# Designing a minibinder against a C-type lectin domain

The target is a C-type lectin domain-containing protein from Euteleosteomorpha.

Target sequence: MCLPPKQNCLGNLLHFICLKLIVVRESKTWEEALEYCREQHTDLTSLVSEKELLLAQRESREAQTTTAHLWTGLRYLANRWLWVNGNPLEYEAWPQGGQHQCPAWNLHCGAMATEGAWETRDCQENLNFICY

Starting binder: HSAEERIYILENLDETGIAYMLIKMSLKEIKKVYEIVENPLIASYARLIVVMKKYEEKNKKLFKIIEELAQ

Structure prediction before any mutation:
Amino acid sequence: MCLPPKQNCLGNLLHFICLKLIVVRESKTWEEALEYCREQHTDLTSLVSEKELLLAQRESREAQTTTAHLWTGLRYLANRWLWVNGNPLEYEAWPQGGQHQCPAWNLHCGAMATEGAWETRDCQENLNFICY
Amino acid sequence: HSAEERIYILENLDETGIAYMLIKMSLKEIKKVYEIVENPLIASYARLIVVMKKYEEKNKKLFKIIEELAQ
Repeated sequence: MCLPPKQNCLGNLLHFICLKLIVVRESKTWEEALEYCREQHTDLTSLVSEKELLLAQRESREAQTTTAHLWTGLRYLANRWLWVNGNPLEYEAWPQGGQHQCPAWNLHCGAMATEGAWETRDCQENLNFICY
Repeated sequence: HSAEERIYILENLDETGIAYMLIKMSLKEIKKVYEIVENPLIASYARLIVVMKKYEEKNKKLFKIIEELAQ
């Protein structure tokens, strides 16, 4: 199967990108970022494949973010990690050791490093973030 | 029930139960709990669920999952 170029995104230099990832250079808590994305765009982004992870990392570097980590829609809730937009959590990019199964109460929010893997961080930390 | 009584109940539930109870509460009730709660886990869940309940369609699927886990 050959997906068409990402022409519904922009017609020129971005022909192969259909994802609308919006890096927001404002620093907000995780819940504030969630509210911003849901008001201004669609949602905090999920990262459901390696290709999406690499694209998000590239976009964050190109946007010259002011924090080394960016909030994503990854959230620990009801004894499990999940994407807040409801996408299934099947692709995982946790650092060595895999998914955090019992995160401390203050580490229930997931962030993406501009290079590397997902990390858990304090939901009240102020980070740049990615909507879609 | 008062916000204090709700906090007492919440503090005796597991994480899934906390999420489920908060989902069933009105936004007004959740905000009253959040104003006085000292338990940081409950505060964290309350902040999340207040935002989630503002967006009806986006959260139906996720709320259903939490309800099923609470059974």

All structures and effects on binding here are computed, not measured, and reflect how a predictive model judges the interface.

Round 1. Q: Frankly, is mutating the binder's leucine 62 to tyrosine bad news for binding? A: No, the predicted news is neutral. Leu62 rests against the target's Leu82 and Val84. Tyrosine keeps both contacts and hydrogen-bonds to the target backbone at Trp83 and Gly86. However, the binder's Thr16 and Leu69 lose contacts, which may cancel the gain. Leucine stays.

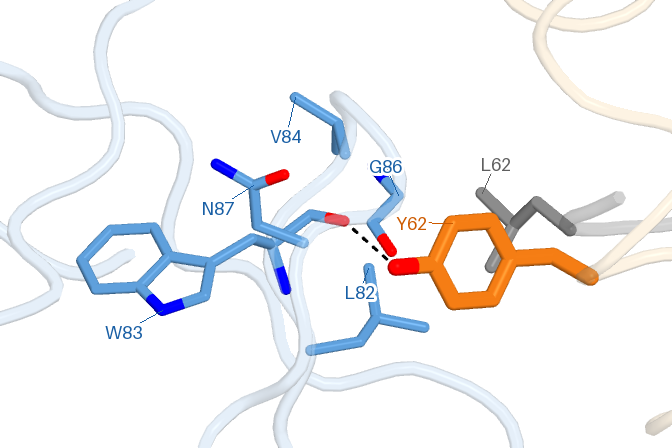
Leucine 62 (gray) to tyrosine (orange), with the target's Leu82, Trp83, Val84 and Gly86 in blue. Each close-up shows one of several predicted models, with close polar atoms joined by dashes; the text follows the consensus of the predictions, so the two can differ.

Round 2. Q: Changing leucine 48 to lysine would impair recognition of the target. True? A: True, recognition is predicted to suffer. Leu48, in the binder's fourth helix, nestles against the target's Trp30, Arg75 and Leu77. The lysine variant cannot be placed reliably, but a positive charge plausibly sits badly between hydrophobic side chains and an arginine. The mutation is dropped.

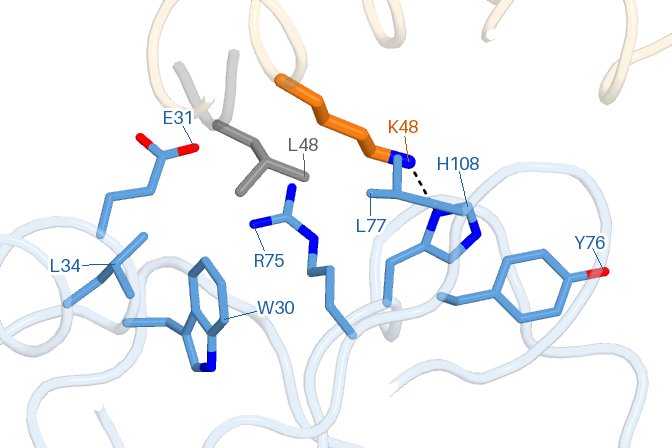
Leucine 48 to lysine, with the target's Trp30, Arg75 and Leu77.

Round 3. Q: Is methionine 52 to leucine an upgrade over the best design so far? A: Yes, a large predicted upgrade, and it is kept. Methionine only grazes the target's Arg38. Leucine also brushes Leu34 and Val84, while the binder's Tyr55 gains contact with target Glu35. A branched, less flexible side chain may suit this hydrophobic patch, though such light contacts hardly explain the size of the gain.

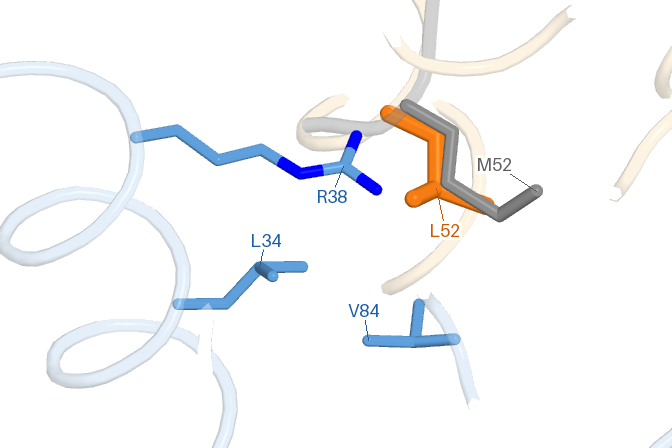
Methionine 52 to leucine, with the target's Leu34, Arg38 and Val84.

Round 4. Q: May I ask whether asparagine 59 to serine is bad news for binding? A: No, the prediction is good news, and serine is carried forward. Both residues hydrogen-bond to the target's Arg38. The binder's Lys58 now also bonds to the target backbone at Arg38 and His41, although binder Arg47 loses its salt bridge to target Glu31. The shorter serine may let its neighbour settle closer.

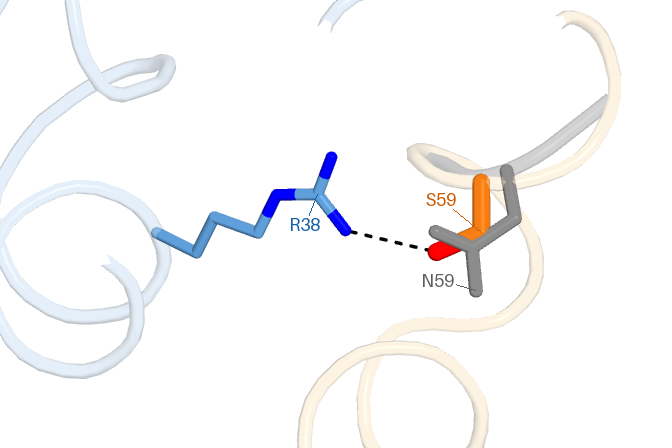
Asparagine 59 to serine, with the target's Arg38.

Round 5. Q: Is this binder improved by leucine 62 to tryptophan? A: It appears not; predicted binding worsens. Tryptophan keeps leucine's contacts with the target's Leu77, Leu82 and Val84 and adds Arg75 and Trp83. Yet the binder's Thr16 and Lys58 each lose a hydrogen bond to the target backbone. Perhaps this site accommodates tyrosine but shifts too much around a larger ring. Leucine remains.

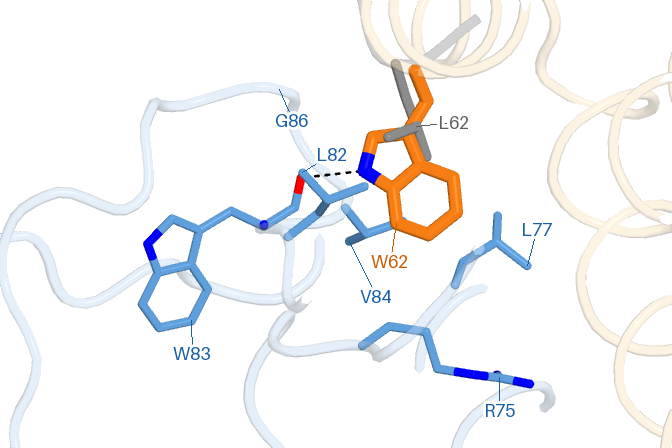
Leucine 62 to tryptophan, with the target's Arg75, Leu77, Leu82, Trp83 and Val84.

Round 6. Q: Plainly put, is proline 40 to lysine bad news? A: Yes, modelled binding suffers greatly, so proline stays. Pro40 lies against the target's Trp105, and the variant yields no trustworthy bound arrangement. Proline's rigid ring often pairs well with an aromatic face and may also shape the start of this helix, roles that a flexible lysine could fail to fill.

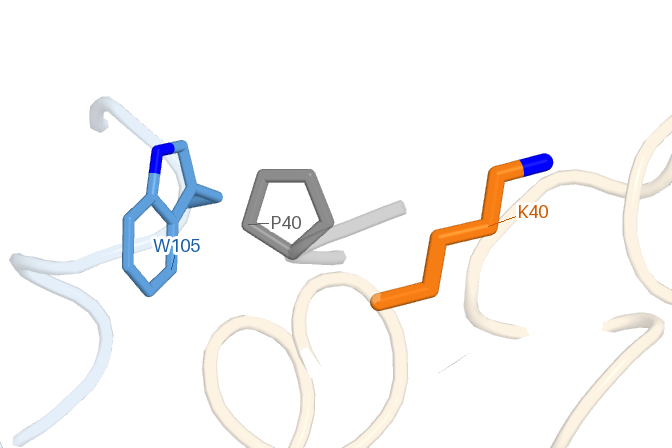
Proline 40 to lysine near the target's Trp105, with the variant laid onto the earlier design's pose.

Round 7. Q: Mutating leucine 48 to alanine would impair recognition. True? A: Not true; predicted recognition improves, and alanine is adopted. It only skims the target's Trp30, Arg75 and Leu77, where leucine packs. Meanwhile, the binder's Glu15 and Ala19 reach target Asn79 and Ala78, and the backbone of binder Ser44 bonds to target Arg75. Together with the lysine result, this suggests that a small, uncharged residue lets the surrounding surfaces fit better.

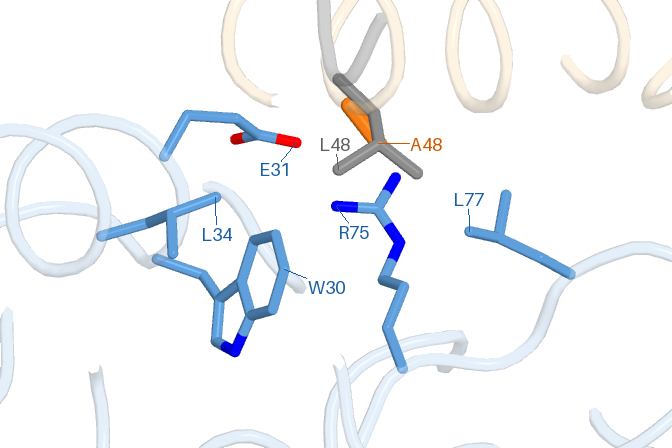
Leucine 48 to alanine, with the target's Trp30, Glu31, Arg75 and Leu77.

Round 8. Q: Is leucine 52 to phenylalanine an upgrade over the best design so far? A: No, it is predicted to be a sideways move. Leu52 by now sits against the target's Leu34 and Val84, and the ring extends to Trp30 and Leu77 as well. Interactions of the binder's Thr16 and Ala19 with target Ala78 are lost, possibly offsetting that. Leucine is retained.

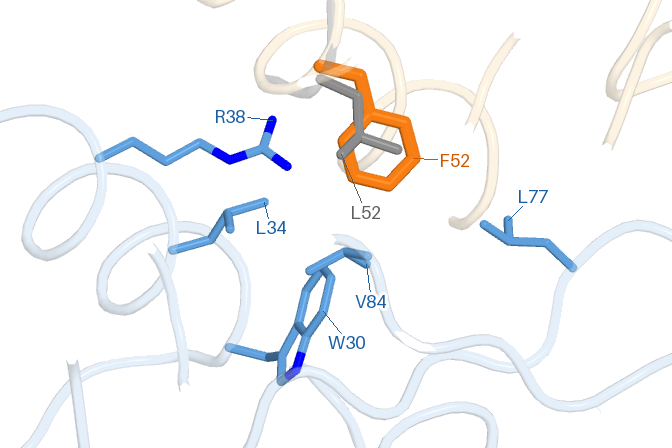
Leucine 52 to phenylalanine, with the target's Trp30, Leu34, Leu77 and Val84.

Round 9. Q: If you don't mind my asking, is leucine 69 to tryptophan bad news? A: Neither good nor bad, by the prediction. Leucine touches the target's Arg80, while tryptophan also covers Ala78 and Leu82. There seems to be room for bulk here but no reward for it, so leucine stays.

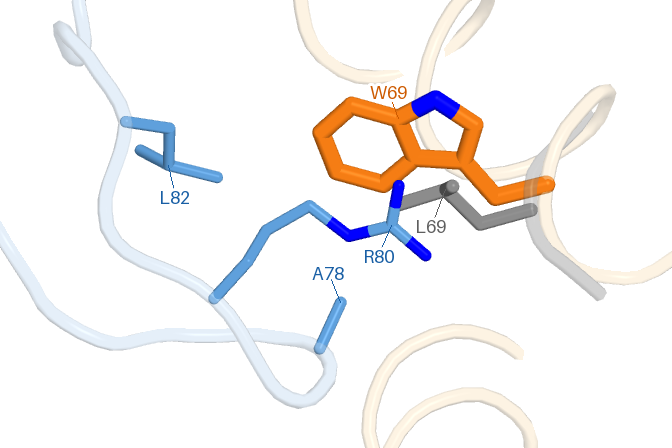
Leucine 69 to tryptophan, with the target's Ala78, Arg80 and Leu82.

Round 10. Q: Is the binder improved by glutamate 15 to tyrosine? A: It appears not; computed binding hardly changes. Tyrosine keeps glutamate's contact with the target's Asn79 and adds Tyr76 and His108. The binder's Tyr45 trades its hydrogen bond to target Ala78 for bonds to Tyr76 and His108, which looks like an even exchange. Glutamate remains.

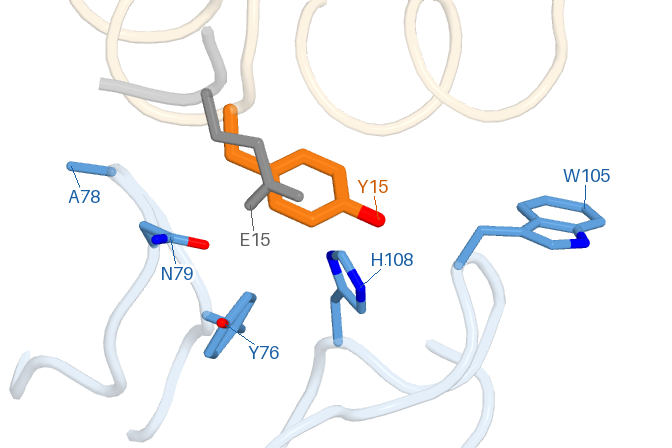
Glutamate 15 to tyrosine, with the target's Tyr76, Asn79 and His108.

Round 11. Q: Honestly, is lysine 61 to arginine bad news for binding? A: No, the expected effect is neutral. Lysine leans on the target's Gly86, and arginine adds hydrogen bonds to Asn87 and the backbone of Asn85 and Gly86 in that loop. These may do little more than replace bonds to water. Lysine is kept.

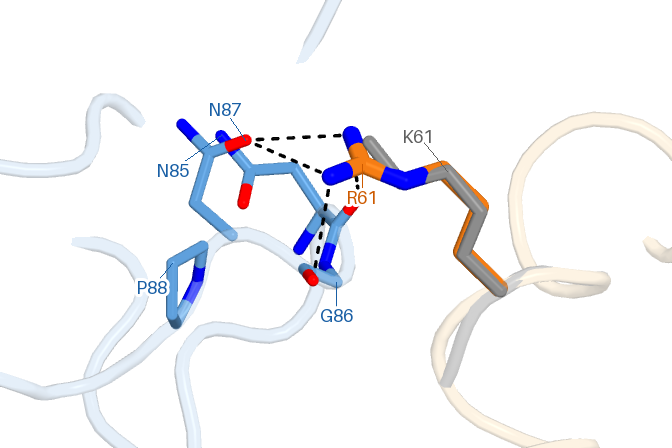
Lysine 61 to arginine, with the target's Asn85, Gly86 and Asn87.

Round 12. Q: Changing glutamate 15 to aspartate would impair recognition. True? A: Not true; predicted recognition holds steady. The shorter acid still touches the target's Asn79. With tyrosine also tolerated, this position appears undemanding, and glutamate stays.

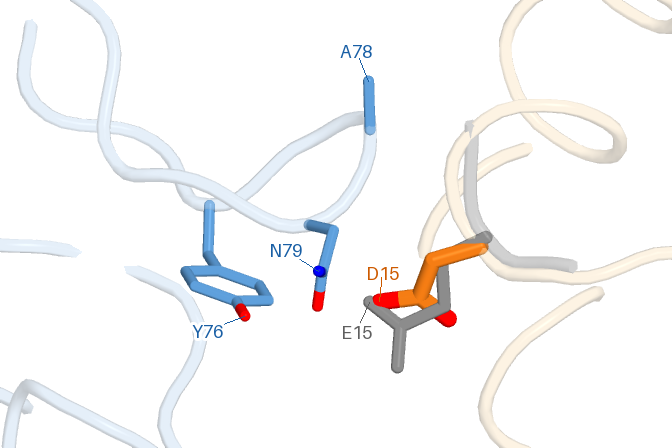
Glutamate 15 to aspartate, with the target's Tyr76, Ala78 and Asn79.

Round 13. Q: Is leucine 52 to proline an upgrade over the best design so far? A: No, it is a steep predicted downgrade and is discarded. Proline meets the target's Arg38 instead of Leu34 and Val84, and the binder's Thr16 and Arg47 lose hold of target Ala78 and Gln124. Proline lacks the backbone hydrogen that a helix interior needs, so it probably distorts the fourth helix as well as removing hydrophobic packing.

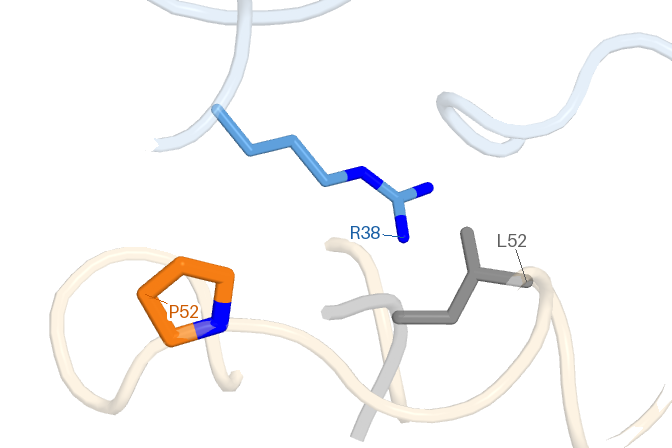
Leucine 52 to proline near the target's Arg38, with the old binder laid onto the new pose.

Round 14. Q: Might I ask whether serine 44 to glutamine is bad news? A: No, the modelled result is neither good nor bad. Glutamine preserves serine's hydrogen bonds to the target's Arg75 and reaches His108, while the binder's Glu15 slips away from target Asn79. The extra reach seems to earn nothing overall, and serine remains.

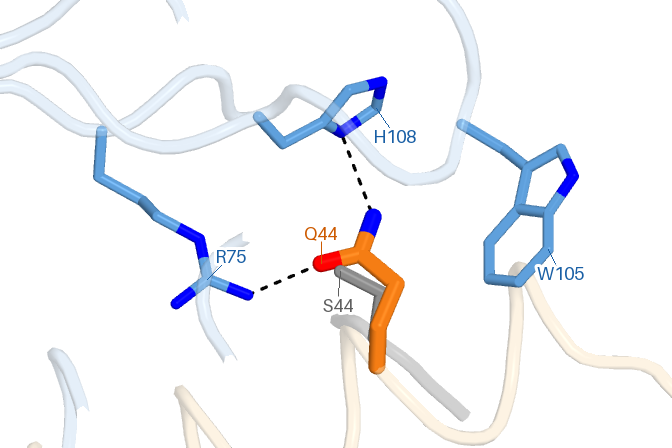
Serine 44 to glutamine, with the target's Arg75, Trp105 and His108.

Round 15. Q: Is this binder improved by serine 44 to aspartate? A: Apparently not; predicted binding is about the same. Where serine hydrogen-bonds to the target's Arg75, aspartate forms a salt bridge, and it also bonds to target His108. The cost of stripping water from the charge may absorb the benefit. Serine is retained.

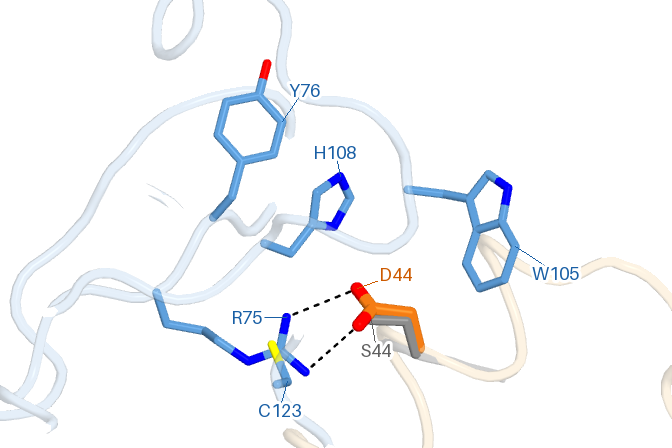
Serine 44 to aspartate, with the target's Arg75, Trp105 and His108.

Round 16. Q: Candidly, is isoleucine 65 to histidine bad news? A: No, the prediction is neutral. Isoleucine rests on the target's Gly86, whereas histidine makes only glancing contact with Arg80 and Leu82. That suggests the Gly86 contact contributes little. Isoleucine stays.

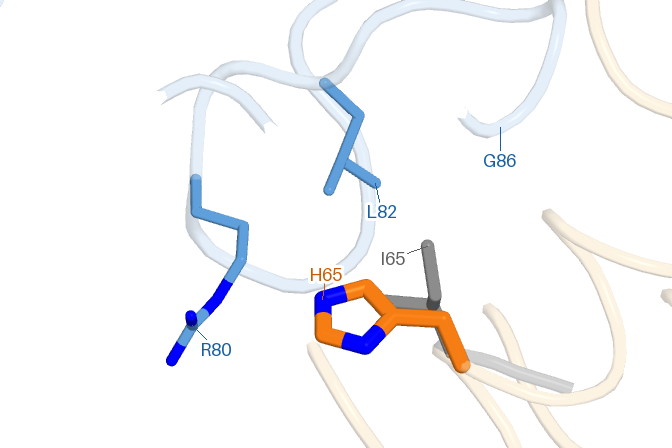
Isoleucine 65 to histidine, with the target's Arg80, Leu82 and Gly86.

Round 17. Q: Mutating lysine 58 to glutamate would impair recognition. True? A: Not true; recognition is expected to stay level. Glutamate gives up lysine's hydrogen bonds to the target backbone at Arg38, His41 and Thr42, but still lies along Arg38. New contacts from the binder's Ser44 and Tyr45 to target His108 may compensate. Lysine remains.

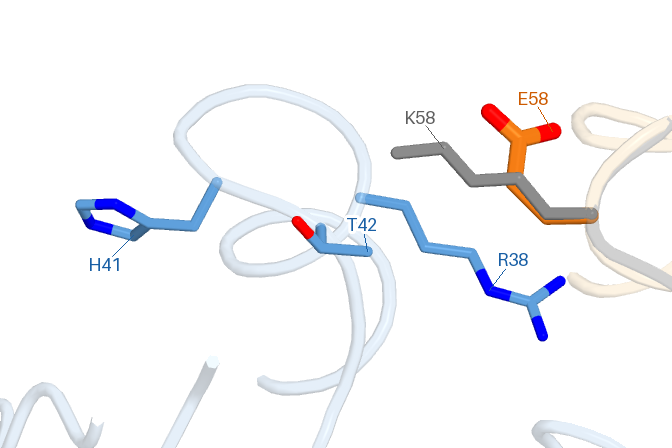
Lysine 58 to glutamate, with the target's Arg38, His41 and Thr42.

Round 18. Q: Is tyrosine 45 to glutamate an upgrade over the best design so far? A: No, the computed move is sideways. Glutamate still touches the target's Leu77 but lacks tyrosine's hydrogen bonds to the backbone of Ala78 and Asn79. Those bonds appear dispensable, though the contacts do not show why. Tyrosine is kept.

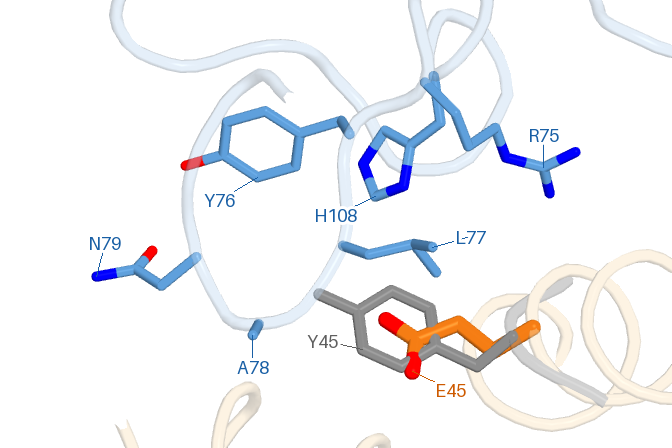
Tyrosine 45 to glutamate, with the target's Leu77, Ala78 and Asn79.

The best design in the series combines methionine 52 to leucine, asparagine 59 to serine and leucine 48 to alanine, and is predicted to bind far better than the starting binder.

Final sequence: HSAEERIYILENLDETGIAYMLIKMSLKEIKKVYEIVENPLIASYARAIVVLKKYEEKSKKLFKIIEELAQ

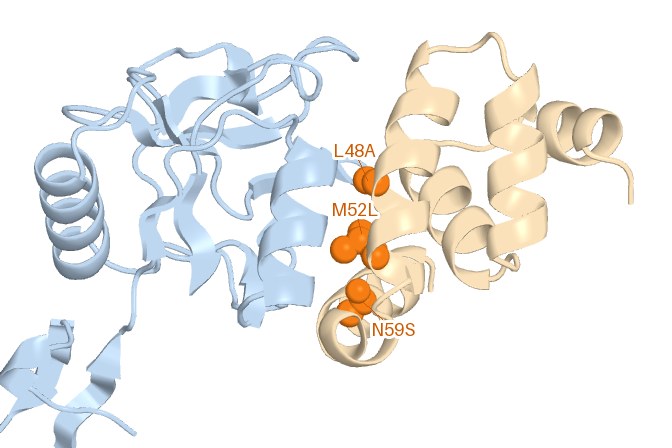
The whole final complex, with the target pale blue, the binder pale orange and its changed side chains, Ala48, Leu52 and Ser59, as orange spheres.

The predictions favor a binder whose fourth helix fits closely against this target. On that helix they prefer proline at 40 against target Trp105, a small alanine at 48, and leucine or phenylalanine at 52 against target Leu34 and Val84. On the fifth helix they favor serine at 59, bonded to target Arg38, and leucine or tyrosine at 62 over target Leu82 and Val84. Around these, the modelled interface includes salt bridges from the binder's Arg47 and Lys54 to target Glu31 and Glu35, and a hydrogen bond from binder Thr16 to target Ala78, none of them tested directly.

Binder positions 15, 44, 45, 58, 61, 65 and 69 tolerate the substitutions tried, and extra contacts there bring no predicted gain. The choices to avoid, by these predictions, are lysine at 40 or 48, tryptophan at 62, and methionine or proline at 52.